# A nanobody against a bacterial DUF503 protein

A tyrosine on one strand of the target, a bacterial DUF503 domain-containing protein, was the landmark of this site: both CDR1 and CDR3 of the starting nanobody rested against it.

Target sequence: MIIGVCTIDLYLAESGSLKSKRQILRAIKDRIQSDFNVSVSEIDHHDLWQRATLGVAIVSTDVRFANRVLNKVVDLVGKEPRAEILQWALEIR

Starting nanobody: DVQLVESGGGLVQPGGSLRLSCAASGDTSGILDTGWYRQAPGKQRELVATISSEGYTQYADSVKGRFTISRDNAKNTVYLQMNSLRPEDTAVYYCNALKRLGRYRAPQYWGQGTLVTVSS

Folding the sequences together gives this model.
Amino acid sequence: MIIGVCTIDLYLAESGSLKSKRQILRAIKDRIQSDFNVSVSEIDHHDLWQRATLGVAIVSTDVRFANRVLNKVVDLVGKEPRAEILQWALEIR
Amino acid sequence: DVQLVESGGGLVQPGGSLRLSCAASGDTSGILDTGWYRQAPGKQRELVATISSEGYTQYADSVKGRFTISRDNAKNTVYLQMNSLRPEDTAVYYCNALKRLGRYRAPQYWGQGTLVTVSS
Repeated sequence: MIIGVCTIDLYLAESGSLKSKRQILRAIKDRIQSDFNVSVSEIDHHDLWQRATLGVAIVSTDVRFANRVLNKVVDLVGKEPRAEILQWALEIR
Repeated sequence: DVQLVESGGGLVQPGGSLRLSCAASGDTSGILDTGWYRQAPGKQRELVATISSEGYTQYADSVKGRFTISRDNAKNTVYLQMNSLRPEDTAVYYCNALKRLGRYRAPQYWGQGTLVTVSS
């Protein structure tokens, strides 16, 4: 059993409230969960309206498959016009 | 690179005011936001206020109504006006900037800090 973990740091330039941040993040999380069988949650910067860190996890027996899925999740997030990826990291455990 | 230098700290009585300055020098292109954080002895660093390049501001609940963050684009300087100061505002105040260097590269930069002491 392997666990693929990805962290994605986001900047939300036009988010002027916690409400607007939650709406943007909900849309991103819904798109991820629609396309991929992964767990996704906000894991840091909960108090900042213009910052967020998403954690994404996948359980698999195939390292190459987990890596491919997590890279595709990053690509999907990178297409969101209301968010900018500041940095991301992927780890296989 | 960008360098951040804080100034304006000092000793002030409760109820007093101070204005902190954060001057940015070097390559200031690509700054996404600038903010003030503070750290009291034995405590974790905490957010005080941020201002984005588009002008959005956010304040910690503990300073709302007393502190105002502002920016002078011509001087590459961000200010923190601190009014109605209380002993619990005593801390080292740090300026922070988030700057985009490239795709998926956006480091944070920190100043050296300026000490604010609120004591009678």

Every structure here was computed, and every binding outcome is a prediction from a modelled interface rather than a measurement. Residues are numbered sequentially along each chain, not by an antibody scheme.

## CDR3 and the target's strands

With R105Q and Q108D applied to the starting design, predicted binding was enhanced. Binder position 105 kept its backbone hydrogen bond to target Leu86, while the new Asp108 formed a salt bridge with target Arg51, which glutamine had only grazed. That charge pair was the likeliest cause, although neither mutation was tried alone. This candidate became the current lead.

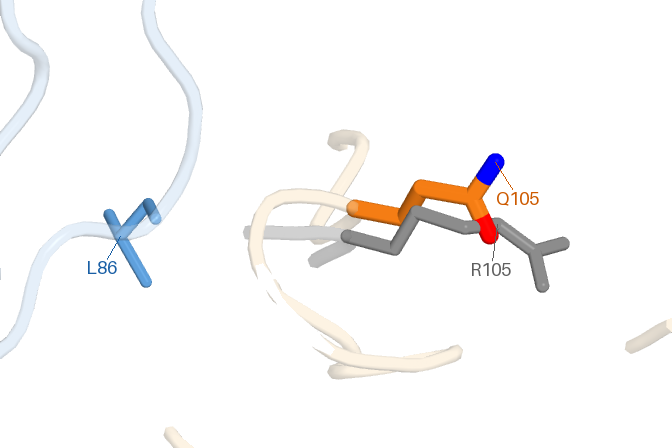
R105Q beside target Leu86, with the old side chain gray, the new one orange and the target blue. Throughout, dashed lines are the polar contacts of just the one model drawn; some don't hold up in repeat predictions, and the text doesn't count them.

P107G was expected to leave binding about unchanged. Neither proline nor glycine held a steady target contact. Elsewhere, binder Asp33 gained a hydrogen bond to target Tyr11, binder Ala106 lost its backbone bond to target Leu86, and binder Glu54 approached the like charge of target Glu14. These shifts may have cancelled, and the current lead stayed.

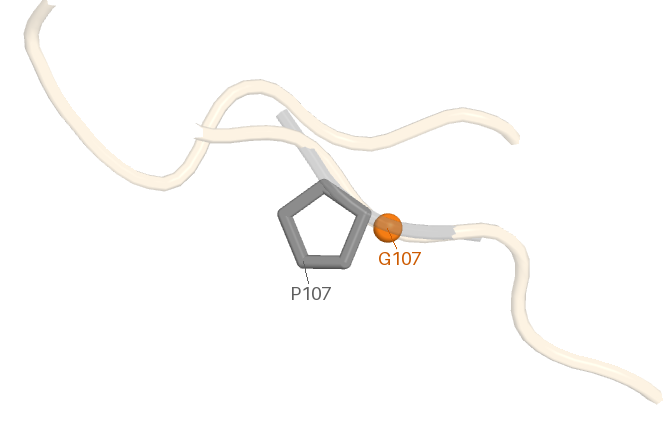
P107G, with no target residue near enough to draw.

The D33F and L98F candidate's predicted affinity decreased sharply. Binder Leu98 had nestled against target Tyr11, Arg51 and Leu86, while binder Asp33 had skimmed that tyrosine. Two new rings may have crowded this patch, but no reliable bound arrangement emerged to show it.

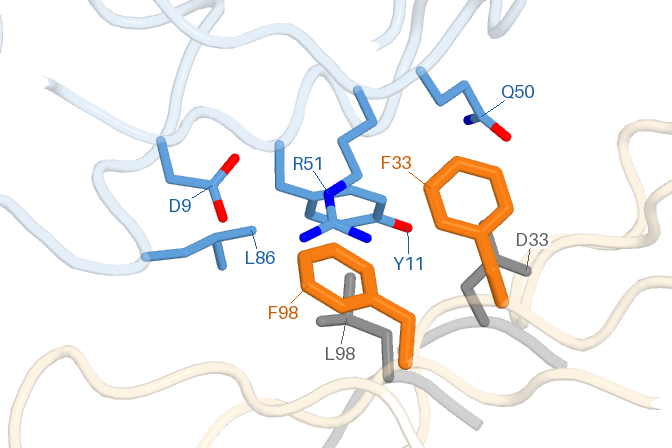
L98F and D33F near target Asp9, Tyr11, Gln50, Arg51 and Leu86.

## CDR2 and the target's loops

With Y56L present, the binder's modelled hold tightened. Tyrosine had only brushed target Ala13 and Gln50, whereas leucine settled against Gly16 and Gln50, suggesting that a smaller, branched side chain fitted better between these target loops. The mutation joined the current lead.

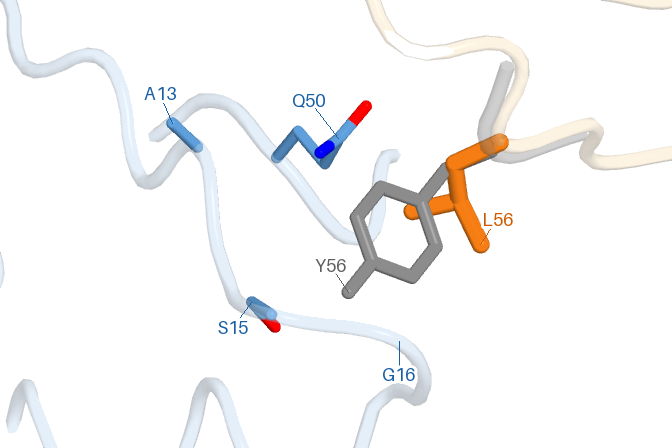
Y56L among target Ala13, Ser15, Gly16 and Gln50.

Next came D33L with Q58T, and the result was a far looser predicted binder than the current lead, with no dependable placement. Binder Asp33 had made little contact, but Gln58 had hydrogen-bonded to the backbone of target Asp47 and Trp49 and leaned on Leu48 and Trp49. Threonine was perhaps too short to replace that amide, though the pairing left the cause open.

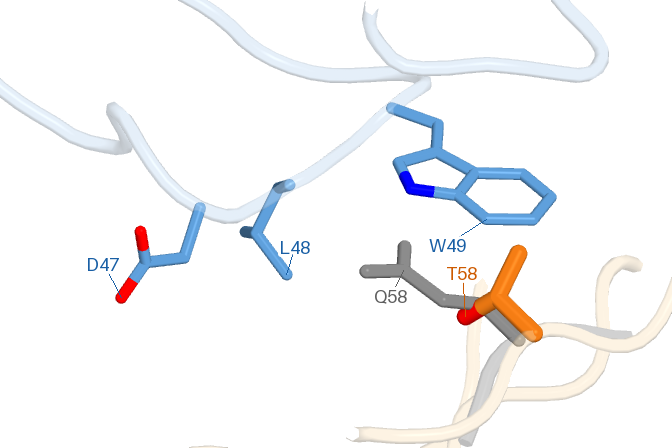
Q58T beside target Asp47, Leu48 and Trp49.

## Around the target's Trp88, Tyr11 and loops

Relative to the current lead, Y104H seemed to leave predicted complex formation essentially unaffected. Histidine preserved the packing against target Ile85 and Trp88 and added a hydrogen bond to the latter. A smaller ring apparently sufficed, but the mutation was not kept.

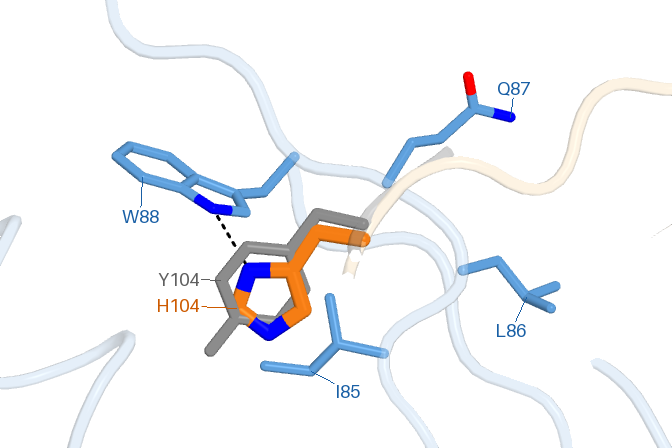
Y104H alongside target Ile85, Leu86, Gln87 and Trp88.

With L32F and L56F applied, predicted binding was greatly reduced. Binder Leu32 had lain against target Tyr11 and hydrogen-bonded to it through the backbone, while binder Leu56 had met target Gly16 and Gln50. Either phenylalanine might have been too bulky, but the modelled complex was too uncertain to tell.

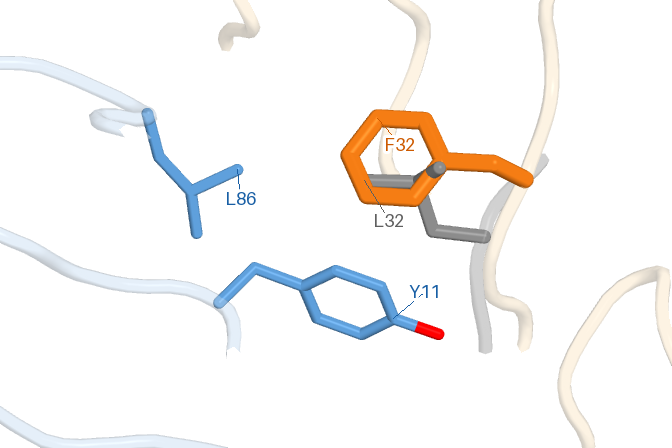
L32F near target Tyr11 and Leu86.

The prediction for Q58I with Q105F was much weaker binding, and the candidate found no convincing position on the target. Isoleucine lacks the amide that could bond to the backbone of target Asp47 and Trp49. Binder Gln105 had held target Leu86 through its main chain, which phenylalanine could in principle also do, so suspicion fell more on position 58.

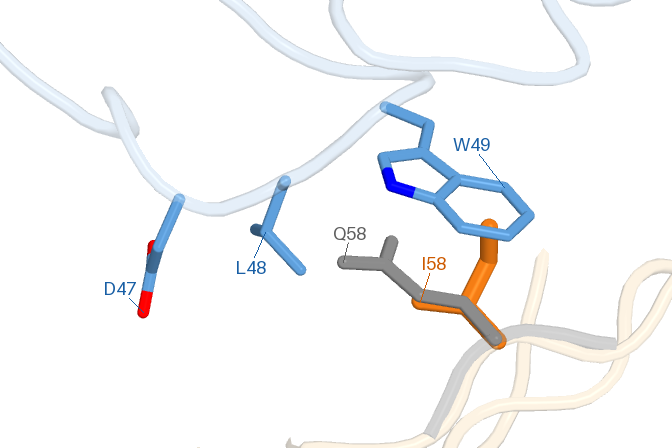
Q58I laid onto the earlier design's pose, with target Asp47, Leu48 and Trp49.

The T50S and Y104F candidate's computed affinity decreased. Serine gave up threonine's faint touch on target Leu48, while phenylalanine still covered target Ile85 and Trp88. The binder had shed only a methyl and a hydroxyl, and the contacts did not clearly explain the decline.

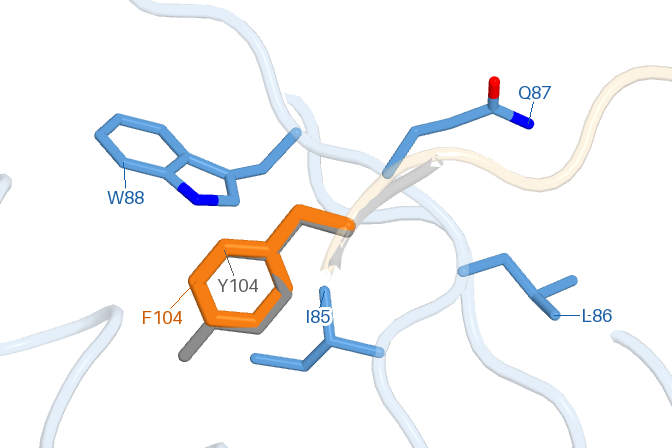
Y104F alongside target Ile85, Leu86, Gln87 and Trp88.

Once L56Y and Y104I were present, the modelled hold loosened greatly. The restored tyrosine reached target Gly16 but no longer packed against Gln50. Isoleucine merely skimmed target Leu86, Gln87 and Trp88, where the ring had sat against Ile85 and Trp88. Undoing an earlier gain probably compounded the loss of a flat packing surface.

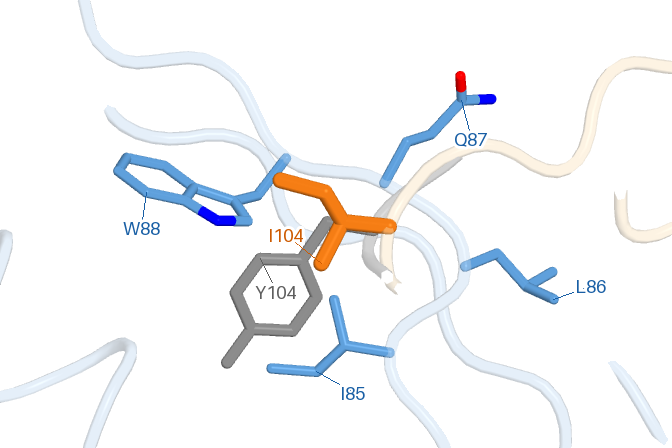
Y104I alongside target Ile85, Leu86, Gln87 and Trp88.

L32W and A106F were evaluated together, giving a far looser predicted binder. Binder Leu32 had rested on target Tyr11, and binder Ala106 had fitted closely against target Leu86. Large rings plausibly pushed the binder away from these strands, though no trustworthy complex was available to confirm it.

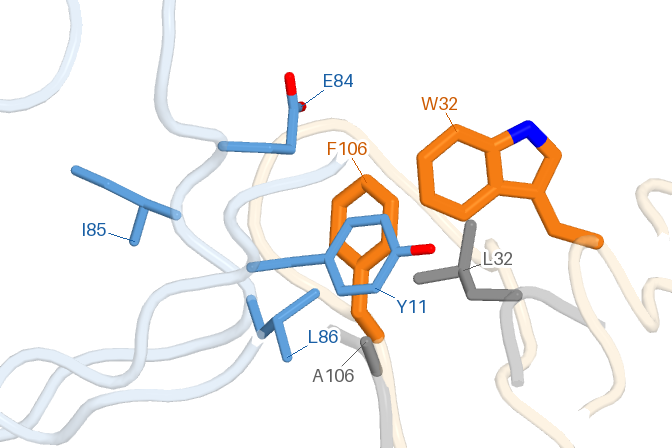
A106F and L32W near target Tyr11, Glu84, Ile85 and Leu86.

Compared with the current lead, L56P with Y104H seemed to disfavor the modelled complex. Proline still met target Gly16 and Gln50, histidine kept the ring's packing and bonded to target Trp88, and binder Asp33 gained packing against target Tyr11. These contacts offered no explanation. Because Y104H alone had been neutral, proline was the likelier cause, perhaps by constraining the backbone.

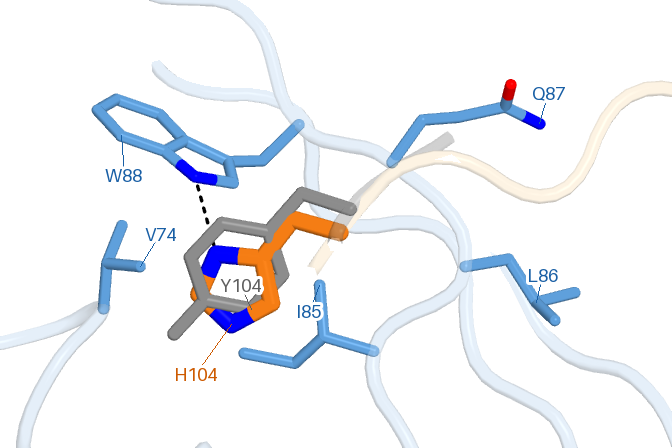
Y104H with target Val74, Ile85, Leu86, Gln87 and Trp88.

## Around the target's Arg51, Glu14 and Glu84

With D33L and E54L applied, predicted binding was enhanced. Two acidic binder residues with little target contact became leucines that packed, Leu33 against target Arg51 and Leu54 against target Ala13. Binder Leu56 also gained contact with target Glu14, while binder Leu98 lost its packing against target Tyr11.

Arginine's long side chain offers a nonpolar surface as well as a charge, and removing an acid near target Glu14 may also have helped. Both mutations entered the current lead, their shares unresolved. The result also made Q58T the stronger suspect in its earlier pairing with D33L.

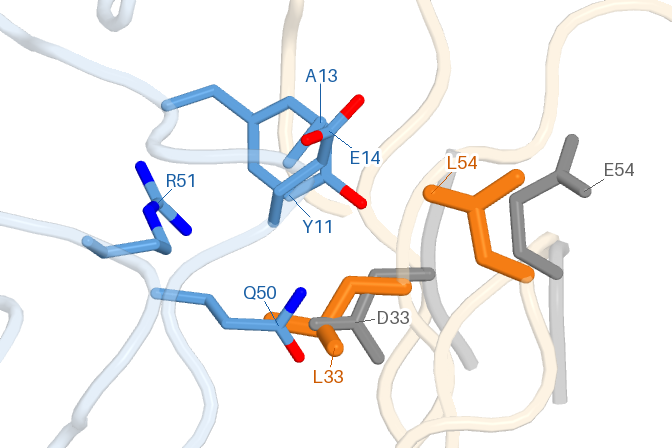
D33L and E54L among target Tyr11, Ala13, Glu14, Gln50 and Arg51.

R100S with Y104V was expected to weaken binding severely. Serine replaced a salt bridge to target Glu84 with a hydrogen bond, and valine left target Ile85 and Trp88, just grazing Gln87. Binder Leu33 also lost its contact with target Arg51, and binder Gln105 its backbone bond to target Leu86, suggesting a wider disturbance.

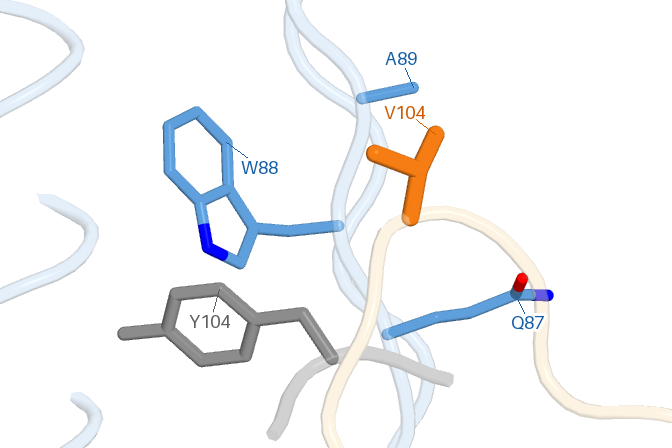
Y104V with target Gln87, Trp88 and Ala89, the old binder laid onto the new pose.

The L56G and T57K candidate's predicted affinity fell. Glycine had no side chain to replace leucine's packing against target Glu14 and Gln50, and binder Leu54 slipped off target Ala13. Lysine, like threonine, scarcely reached target Trp49, so lost packing was the more plausible cause.

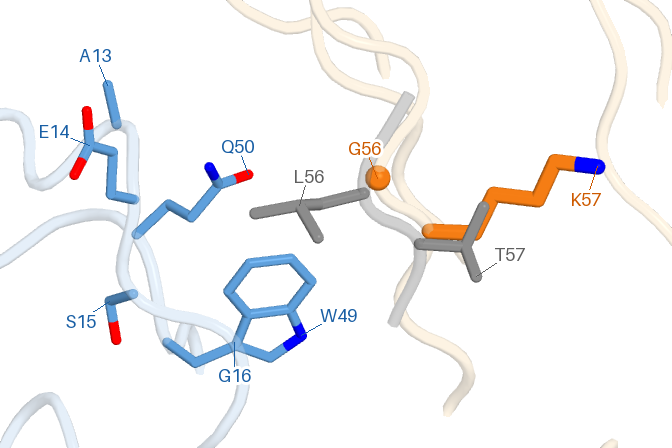
L56G and T57K near target Ala13, Glu14, Gly16, Trp49 and Gln50.

With L33V present, the modelled hold loosened. Valine lay against target Tyr11 instead of Arg51, and the binder's framework Leu47 lost contact with target Asp47. This lone mutation suggested that reach mattered here as well as hydrophobicity, and leucine stayed.

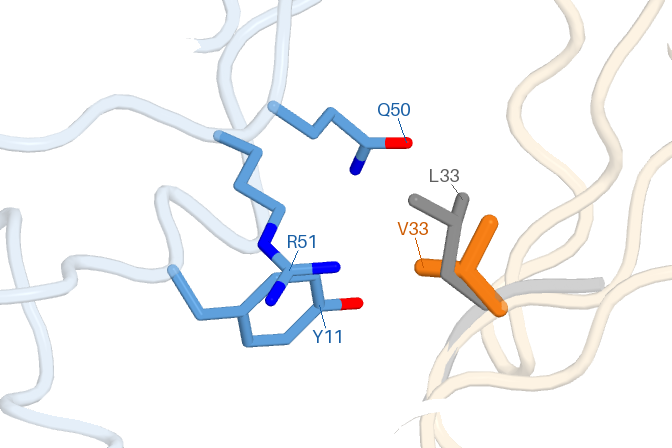
L33V beside target Tyr11, Gln50 and Arg51.

## The whole interface

The best design carried D33L, E54L, Y56L, R105Q and Q108D. It was predicted to bind far better than the start, with a confidently modelled interface.

Final nanobody: DVQLVESGGGLVQPGGSLRLSCAASGDTSGILLTGWYRQAPGKQRELVATISSLGLTQYADSVKGRFTISRDNAKNTVYLQMNSLRPEDTAVYYCNALKRLGRYQAPDYWGQGTLVTVSS

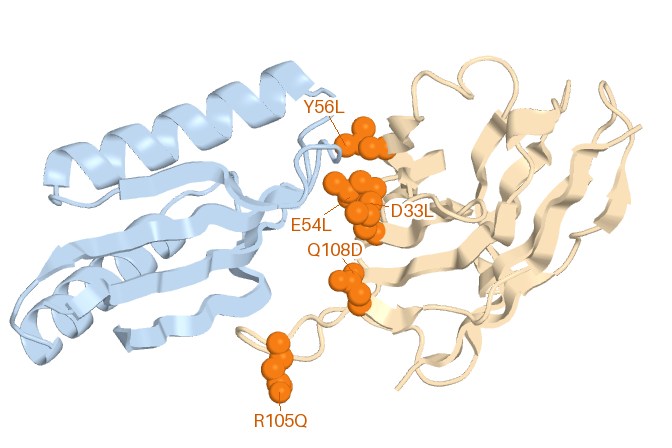
The final complex, with the target pale blue, the binder pale orange and the mutated side chains as orange spheres.

Along the target's strands, the predictions favored complementary charges, with binder Asp108 facing target Arg51 and binder Arg100 facing target Glu84. They retained a backbone bond from binder position 105 to target Leu86, and preferred tyrosine or histidine at binder position 104 against target Ile85 and Trp88.

Elsewhere they favored binder leucines at 32, 33, 54, 56 and 98 for packing, and binder Gln58 for hydrogen bonds to the target's loop backbone. The binder changes to avoid were bulky rings at 32, 33, 56, 98 and 106, shorter side chains at 33 and 56, and loss of the amide at 58, the charge at 100 or the ring at 104. Most of those warnings came from paired mutations, so they remain inferences about the individual positions.